# Designing an antibody Fv against a Pseudomonas GspH/FimT family pseudopilin

Target sequence: MRQQGVTLLQMMSALAVAGLLTQIGVSAYGQLSEQLNQAATARELAQALRDARNQALLRQRAVVVQPMEEDWGKGWRVLLEHNDLLLREHRLAKPARIVASSGRAVRFSGRGAPLGDGFGGITLTLCRRGGARSEQRVVLSPSGRVRLLSDEKRRCAGD

Starting Fv, numbered sequentially along each chain: VH: EVQLVESGGGLVQPGGSLRLSCAASGFTFSDYYMTWVRQAPGKGLEWVSYINDDGTIIYYADSVKGRFTISRDNSKNTLYLQMNSLRAEDTAVYYCARVSTGDGGAGFAVWGQGTLVTVSS VL: DIQMTQSPSSLSASVGDRVTITCQASQDIIDNLNWYQQKPGKAPKLLIYDADSLYTGVPSRFSGSGSGTDFTFTISSLQPEDIATYYCQQVYGNTATFGQGTKVEIK

A model of the two together, with the target as the first chain:
């Protein structure tokens, strides 16, 4: 009697298990990669707000941080308000889904104070593409303090 | 030094009107958001309204919407509160306050002495 | 409007005691919370802003903590001059609602 039939079934079973493990690994890598990119974008945006406030203080002139093409997920530009001088442009290589509590640009006075509705505060929520519920928030307080908050239980705005 | 001085309080009958003023000195008035806060006798603090630095952003507490109007004149360093259709529950000491910028956050760090408004038959 | 609920409404404590006052917001206000002290016949004084930042000139025995909806104000060692009413205040969005106040007395 040949044993090739039993050996072939064992080889097919091993390949099926390997295929399943590969699929699990690919899925886990994609989720981790998205989380790392979202976290990096949140840190970049938080630092951009802090730097813009510092520029306003140093120059004693109002500074504006505005979303590119009215979409924070594409990047942002930092400008002097009085003459529209571009101080910095940051385009995101991989566009993100970012929802603002206001659709307006962020403005800092020459004294470093945020200006606008809500005493100048704004929340920028970074959402996962594909509707995931985890999110990070970049929070500008009325004091000019910038915080990063992670709340994996919180639904993204517009869900 | 930095000062806020309220004036214009007094006795008024229900349905009447009163205009409060707040004179600011010792700082650049046009750089700051301003606010009104009231306190009924023996009661807690109640926020009334705020106005931003150039007067383009204004908000009111629900209890006074449609009856009170906040305004400012940056050339005179003066904040105003026009109170119409006054009711007994509007009886309070009215404070003006400066909203902080940067240091102190959105805290109300500078206050006037208050002016008493009494609404009584 | 965002409602702010303080607890307790009053308390008595001895000099040197640790005093804790809590404040709860009806919705997430992140860290947009201030604490004030008011003595009779006087305007309030700002103590804490951004939930946990000590205002300039305020003694270090005063502190704040919390975020979201639940906030705590602490006096680490109560002094006779700390007899006052204490208020929390939210400054989130378009309003600036105060809590109802907590009266602190010495036993």
């Amino acid at each position: 009697m040949r044993q090739q039939g039993v050996t072939l079934l064992q080889m097919m079973s091993a390949l099926a298990v390997a295929g399943l493990l590969t699929q699990i690994g690919v899925s886990a890598y994609g989720q981790l990669s998205e989380q790392l990119n979202q976290a990096a974008t949140a840190r970049e945006l938080a630092q951009a707000l802090r730097d813009a406030r510092n520029q306003a203080l140093l120059r004693q002139r109002a500074v504006v941080v505005q979303p590119m093409e009215e979409d924070w997920g594409k990047g942002w530009r930092v400008l002097l308000e009085h003459n529209d001088l571009l101080l910095r442009e940051h385009r995101l290589a991989k566009p993100a889904r970012i929802v603002a509590s206001s659709g307006r640009a962020v403005r800092f006075s020459g004294r470093g104070a945020p200006l606008g509705d809500g005493f100048g505060g704004i929340t920028l929520t970074l959402c996962r593409r594909g509707g995931a519920r985890s999110e990070q928030r970049v929070v500008l307080s009325p004091s000019g303090r910038v915080r990063l908050l992670s709340d994996e239980k919180r639904r993204c705005a517009g869900d | 030094e930095v000062q806020l001085v309220e004036s214009g309080g007094g006795l008024v009958q229900p349905g009447g009107s009163l205009r409060l003023s707040c004179a600011a000195s010792g700082f650049t008035f046009s750089d700051y958001y301003m606010t009104w806060v009231r306190q009924a006798p023996g009661k807690g603090l109640e926020w009334v309204s705020y106005i931003n630095d150039d007067g383009t952003i204004i908000y009111y507490a629900d209890s006074v919407k449609g009856r009170f109007t906040i305004s400012r004149d940056n050339s005179k360093n003066t904040l105003y509160l026009q109170m119409n259709s006054l009711r007994a529950e509007d009886t309070a000491v009215y404070y003006c306050a400066r909203v902080s910028t940067g240091d102190g956050g959105a805290g109300f760090a500078v206050w006037g002495q208050g002016t008493l408004v009494t609404v009584s038959s | 409007d965002i409602q702010m609920t303080q607890s307790p409404s009053s308390l008595s404590a001895s000099v040197g005691d640790r005093v804790t006052i809590t404040c709860q917001a009806s919705q997430d206000i992140i860290d947009n919370l201030n604490w004030y002290q008011q003595k009779p016949g006087k305007a309030p004084k700002l103590l804490i802003y951004d939930a946990d930042s000590l205002y300039t000139g305020v003694p270090s025995r005063f502190s704040g903590s919390g975020s979201g909806t639940d906030f705590t104000f602490t006096i680490s060692s109560l002094q006779p001059e700390d007899i006052a009413t204490y208020y929390c205040q939210q400054v989130y969005g378009n309003t600036a609602t105060f809590g109802q106040g907590t009266k602190v007395e010495i036993k």

All structures and binding changes here are computational predictions, not measurements.

## The target's loop around F119

How does heavy-chain G102A with light-chain G93R change affinity? It probably lowers it, so the starting design remains the running best. Both CDR3 glycines only brush the target, and so does the new alanine. The arginine hydrogen-bonds to the backbone of the target's S101, but heavy-chain Y33 loses the target's F119 and light-chain D50 loses a backbone bond to its R145. Larger side chains may unsettle the neighbouring loops.

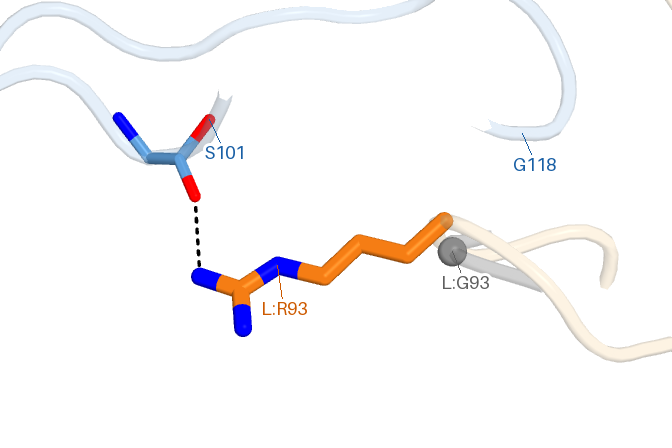
Light-chain G93R near the target's S101 and G118, with the old side chain gray, the new one orange and target residues blue. These views use one predicted model apiece and draw its polar contacts as dashes; some don't hold up in repeat predictions, and the text doesn't count them.

What affinity change is expected for heavy-chain Y33R/G105K? An increase, making this mutant the running best. In CDR1, Y33 rests against the target's L115 and F119 and bonds to the G116 backbone. Arginine instead hydrogen-bonds to the backbone of P114 and G118, plausibly because its long, flexible donor group suits a loop's exposed carbonyls. CDR3 position 105 only grazes the target's S143 either way, so the contacts point to arginine without isolating it.

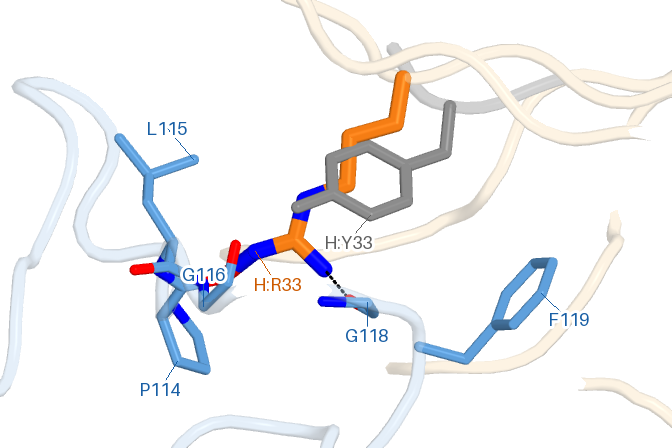
Heavy-chain Y33R beside the target's P114, L115, G116, G118 and F119.

Can you help me understand how heavy-chain R33Y with light-chain G93L affects recognition? Recognition is predicted to suffer, and the running best stands. Tyrosine returns to the target's L115 and G116, giving up arginine's bonds, while heavy-chain Y59 lets go of the target's D117. Leucine merely keeps glycine's backbone bond to F119. This fits a preference for arginine, although leucine may share the blame.

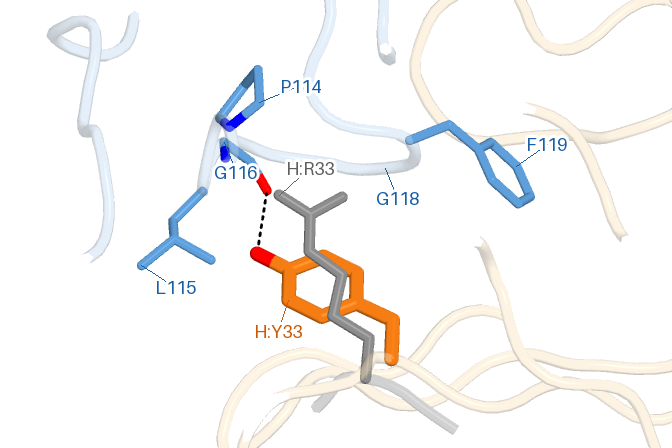
Heavy-chain R33Y beside the target's P114, L115, G116, G118 and F119.

## The target's arginines

Should I prioritize heavy-chain D103Y with light-chain D52S? No, predicted binding falls sharply. Heavy-chain position 103, in CDR3, skims the target with either side chain. Light-chain D52, in CDR2, forms salt bridges with the target's R145 and R147, whereas serine makes no lasting contact. Light-chain D31 also loses its bond to the target's S141. Removing an acid from this basic patch is the likelier cause.

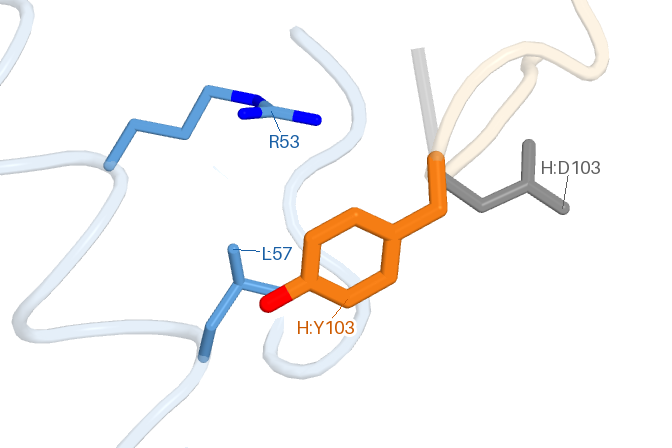
Heavy-chain D103Y near the target's R53 and L57.

What does heavy-chain D31E with light-chain G93S do to affinity? It probably leaves it about unchanged, so neither substitution is kept. In CDR1, the longer glutamate turns simple contact with the target's R111 into a salt bridge. Serine moves its position's backbone bond from the target's F119 to G120. An exposed salt bridge may gain little because it competes with water.

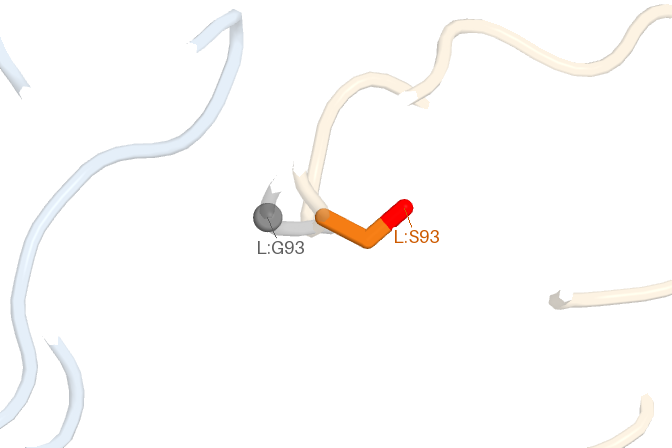
Light-chain G93S, with no target residue close enough to be drawn.

What is the expected affinity change for heavy-chain G102S with light-chain D50K? A large decrease, and the mutant cannot be placed reliably on the target. In the running best, G102 lightly touches the target's R111 to A113, and CDR2 residue D50 hydrogen-bonds to its S143. Lysine would bring positive charge near the target's R145 and R147, so repulsion is plausible, though losing glycine may matter too.

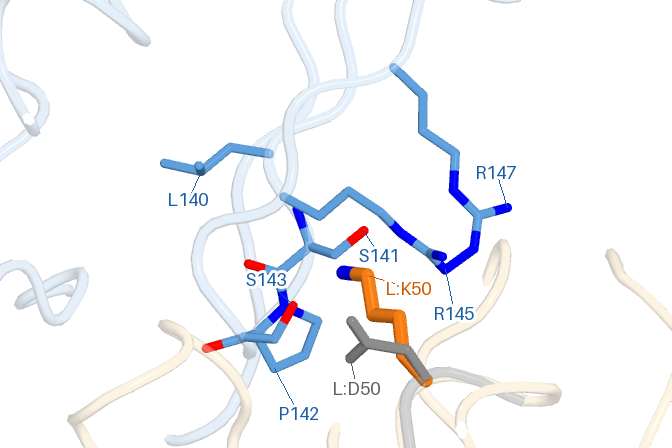
Light-chain D50K, laid onto the earlier design's pose, among the target's L140 to S143, R145 and R147.

I wonder how heavy-chain Y32A with light-chain D31T affects recognition? It is predicted to suffer badly, with no trustworthy binding arrangement. Both residues sit in CDR1 loops. Y32 lies against the target's R111 and hydrogen-bonds to it, while D31 bonds to the target's S141 and pairs with R147. Alanine lacks the ring and threonine lacks the charge, and this mutant cannot separate those losses.

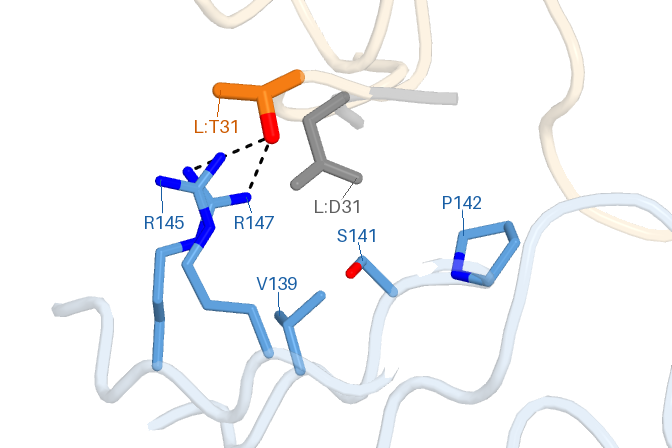
Light-chain D31T near the target's V139, S141, P142, R145 and R147.

Is heavy-chain Y32W/G104P worth prioritizing? Not particularly, as predicted binding is about the same and the running best stays. Tryptophan keeps contact with the target's R111 but drops the hydrogen bond, suggesting that bond is dispensable. In CDR3, proline skirts the target's R53 and S143 just as glycine does.

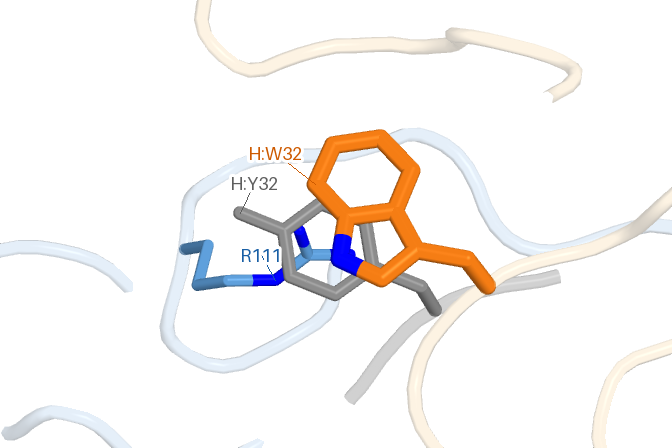
Heavy-chain Y32W beside the target's R111.

## The loops surrounding the target's D117 to G120

How does heavy-chain Y59E/D103S with light-chain G93A/N94D change affinity? It probably lowers it greatly, and the modelled complex becomes unreliable. Heavy-chain Y59, in CDR2, lies against the target's D117 and bonds to its backbone, and light-chain N94 sits at that residue's edge. Acids at both positions could repel D117. The mutant also alters G93, which bonds to the target's F119 backbone, and the peripheral D103, so the cause stays uncertain.

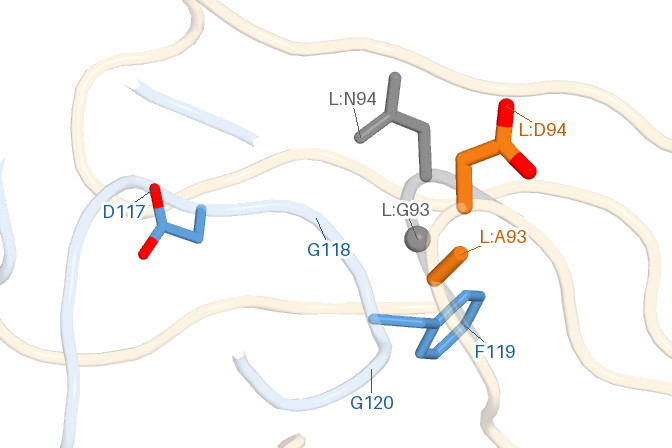
Light-chain G93A/N94D near the target's D117, G118, F119 and G120.

What should we expect from heavy-chain Y50N with light-chain A96D? A large drop in predicted affinity, with no dependable fit. Y50 in CDR2 and A96 in CDR3 both nestle against the target's F119, and Y50 also covers G118. Asparagine removes an aromatic surface and aspartate puts charge beside a phenyl ring, either of which could spoil a hydrophobic pocket.

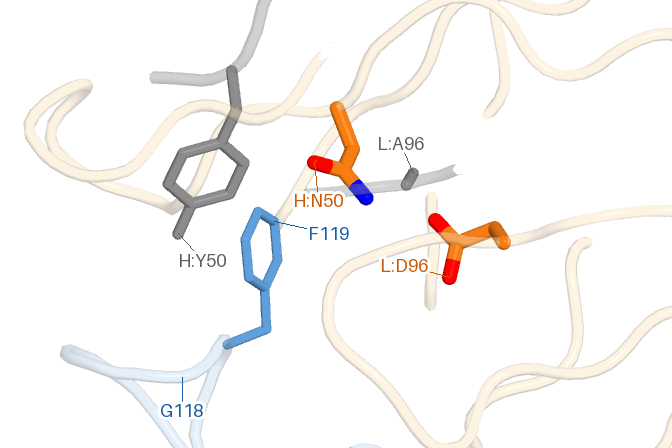
Heavy-chain Y50N and light-chain A96D around the target's G118 and F119.

Could you explain the effect of heavy-chain I57P/G102F on recognition? It is predicted to be much poorer, and the mutant's position on the target is uncertain. I57 leans on the target's D117, and proline could distort its CDR2 backbone. Phenylalanine adds bulk near the target's R111 to A113. Alanine, serine and phenylalanine at 102 all appear in poorer mutants, hinting that glycine's flexibility matters, though none is tested alone.

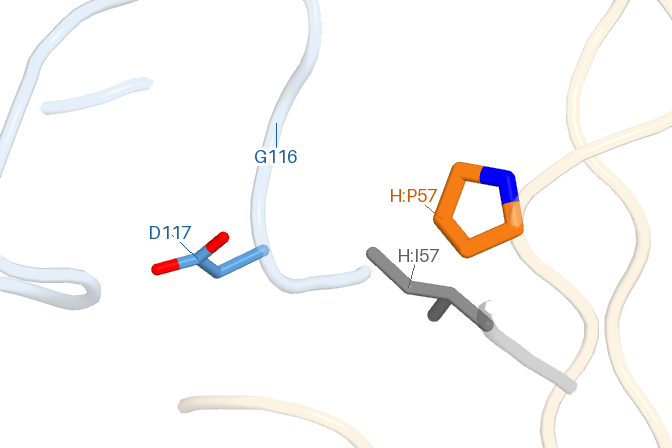
Heavy-chain I57P near the target's G116 and D117.

Should I prioritize heavy-chain F108H with light-chain V91I? Yes, predicted binding rises, and this becomes the running best. Both CDR3 residues originally contact the target's F119. Histidine withdraws, and isoleucine settles against the target's P142 as the Fv shifts. Heavy-chain R33 trades the target's G118 for backbone bonds to F119 and P142, heavy-chain D53 meets L115, and heavy-chain Y59 releases D117. The gain may come from this overall reseating.

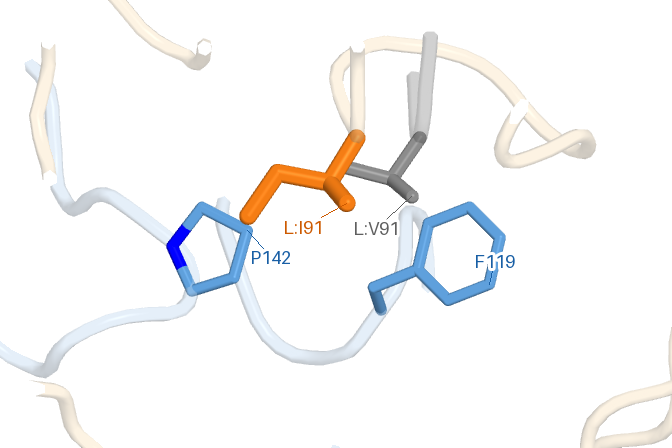
Light-chain V91I beside the target's F119 and P142.

What happens to affinity with heavy-chain A106W and light-chain I91V? It probably falls, so both are set aside. In CDR3, A106 fits against the target's R111 and A113 and makes a backbone bond to R111, but tryptophan holds no stable contact. Valine only grazes the target's P142, and heavy-chain D103 loses a salt bridge to its R53. One side chain may be too large and the other too short.

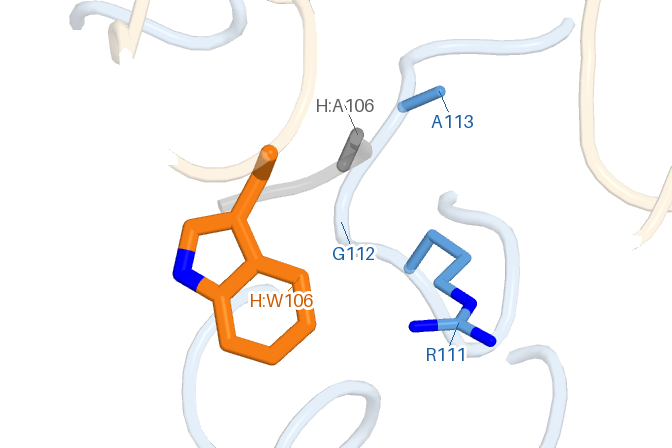
Heavy-chain A106W near the target's R111, G112 and A113.

## The CDR1 loops

What affinity change is expected for heavy-chain T28K/Y32F? None to speak of, so the running best is retained. T28 barely reaches the target's R111, and lysine stays clear. Phenylalanine touches R111 more lightly than tyrosine does, suggesting that this contact contributes little.

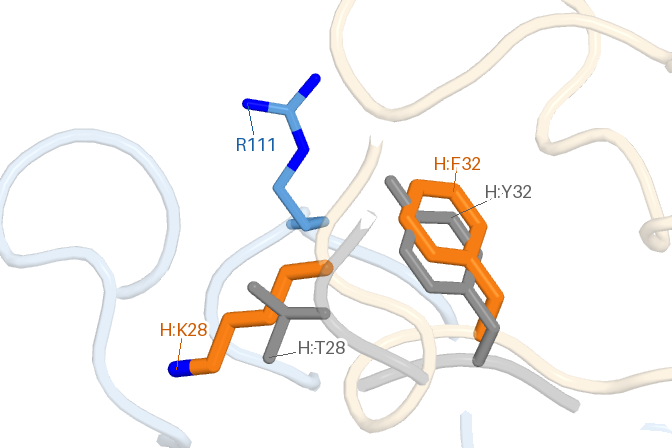
Heavy-chain T28K/Y32F near the target's R111.

I wonder what heavy-chain Y32D with light-chain I30P/N32V/Y92F does to recognition? It is predicted to improve, and the mutant becomes the running best. Proline keeps isoleucine's contact with the target's V139 and adds L149. Valine sits snugly against its S141 and P142, which asparagine only brushes, while phenylalanine in CDR3 just reaches T123. Aspartate gives up the contact with R111.

Closer nonpolar contact by the light chain may explain the gain, though no substitution is isolated. Since heavy-chain position 32 can lose its ring here, light-chain D31T looks the likelier culprit in its earlier pairing with heavy-chain Y32A.

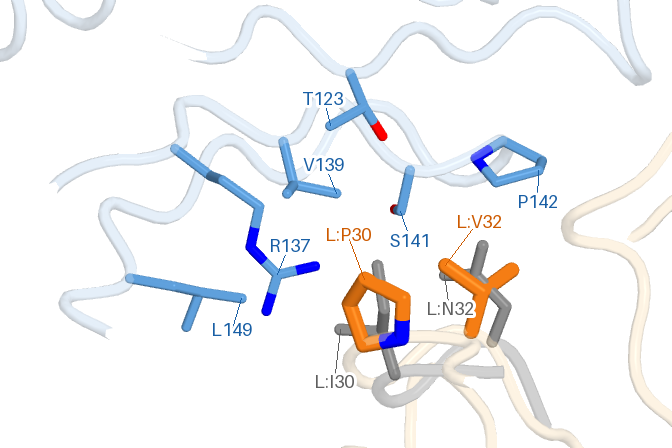
Light-chain I30P/N32V near the target's T123, R137, V139, S141, P142 and L149.

## What this target wants from a binder

The overall best carries heavy-chain Y32D/Y33R/G105K/F108H and light-chain I30P/N32V/V91I/Y92F. It is predicted to bind far better than the start, with a confidently modelled interface.

Final sequence: VH: EVQLVESGGGLVQPGGSLRLSCAASGFTFSDDRMTWVRQAPGKGLEWVSYINDDGTIIYYADSVKGRFTISRDNSKNTLYLQMNSLRAEDTAVYYCARVSTGDGKAGHAVWGQGTLVTVSS VL: DIQMTQSPSSLSASVGDRVTITCQASQDIPDVLNWYQQKPGKAPKLLIYDADSLYTGVPSRFSGSGSGTDFTFTISSLQPEDIATYYCQQIFGNTATFGQGTKVEIK

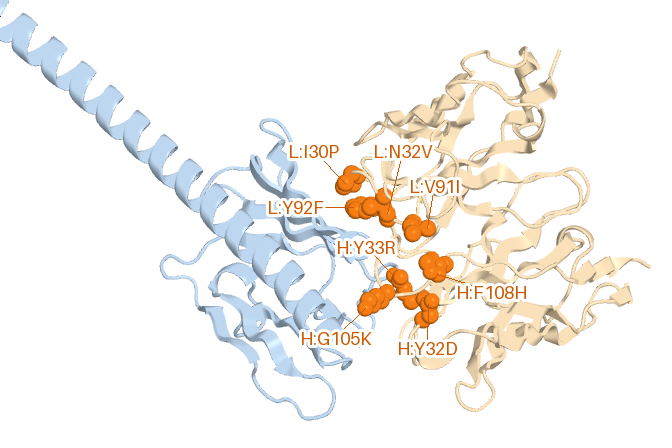
The final complex, with the target pale blue, the binder pale orange and side chains that differ from the start as orange spheres.

The predictions favor aromatic and aliphatic side chains around the target's F119, supplied by heavy-chain W47 and Y50 and light-chain I91 and A96. They also favor arginine at heavy-chain 33, donating hydrogen bonds to the target's loop backbone.

On the light chain, they favor acids at 28, 31, 50 and 52, facing the target's R137, R154, R147 and R145. Compact nonpolar residues at 30 and 32 cover its V139, L149 and P142. Heavy-chain position 32, near the target's R111, appears tolerant.

Because substitutions always come in groups, the cautions are inferences. The predictions argue against removing or reversing the light-chain charges, placing polar groups against the target's F119 or acids near its D117, and replacing heavy-chain G102 or putting bulk at heavy-chain 106.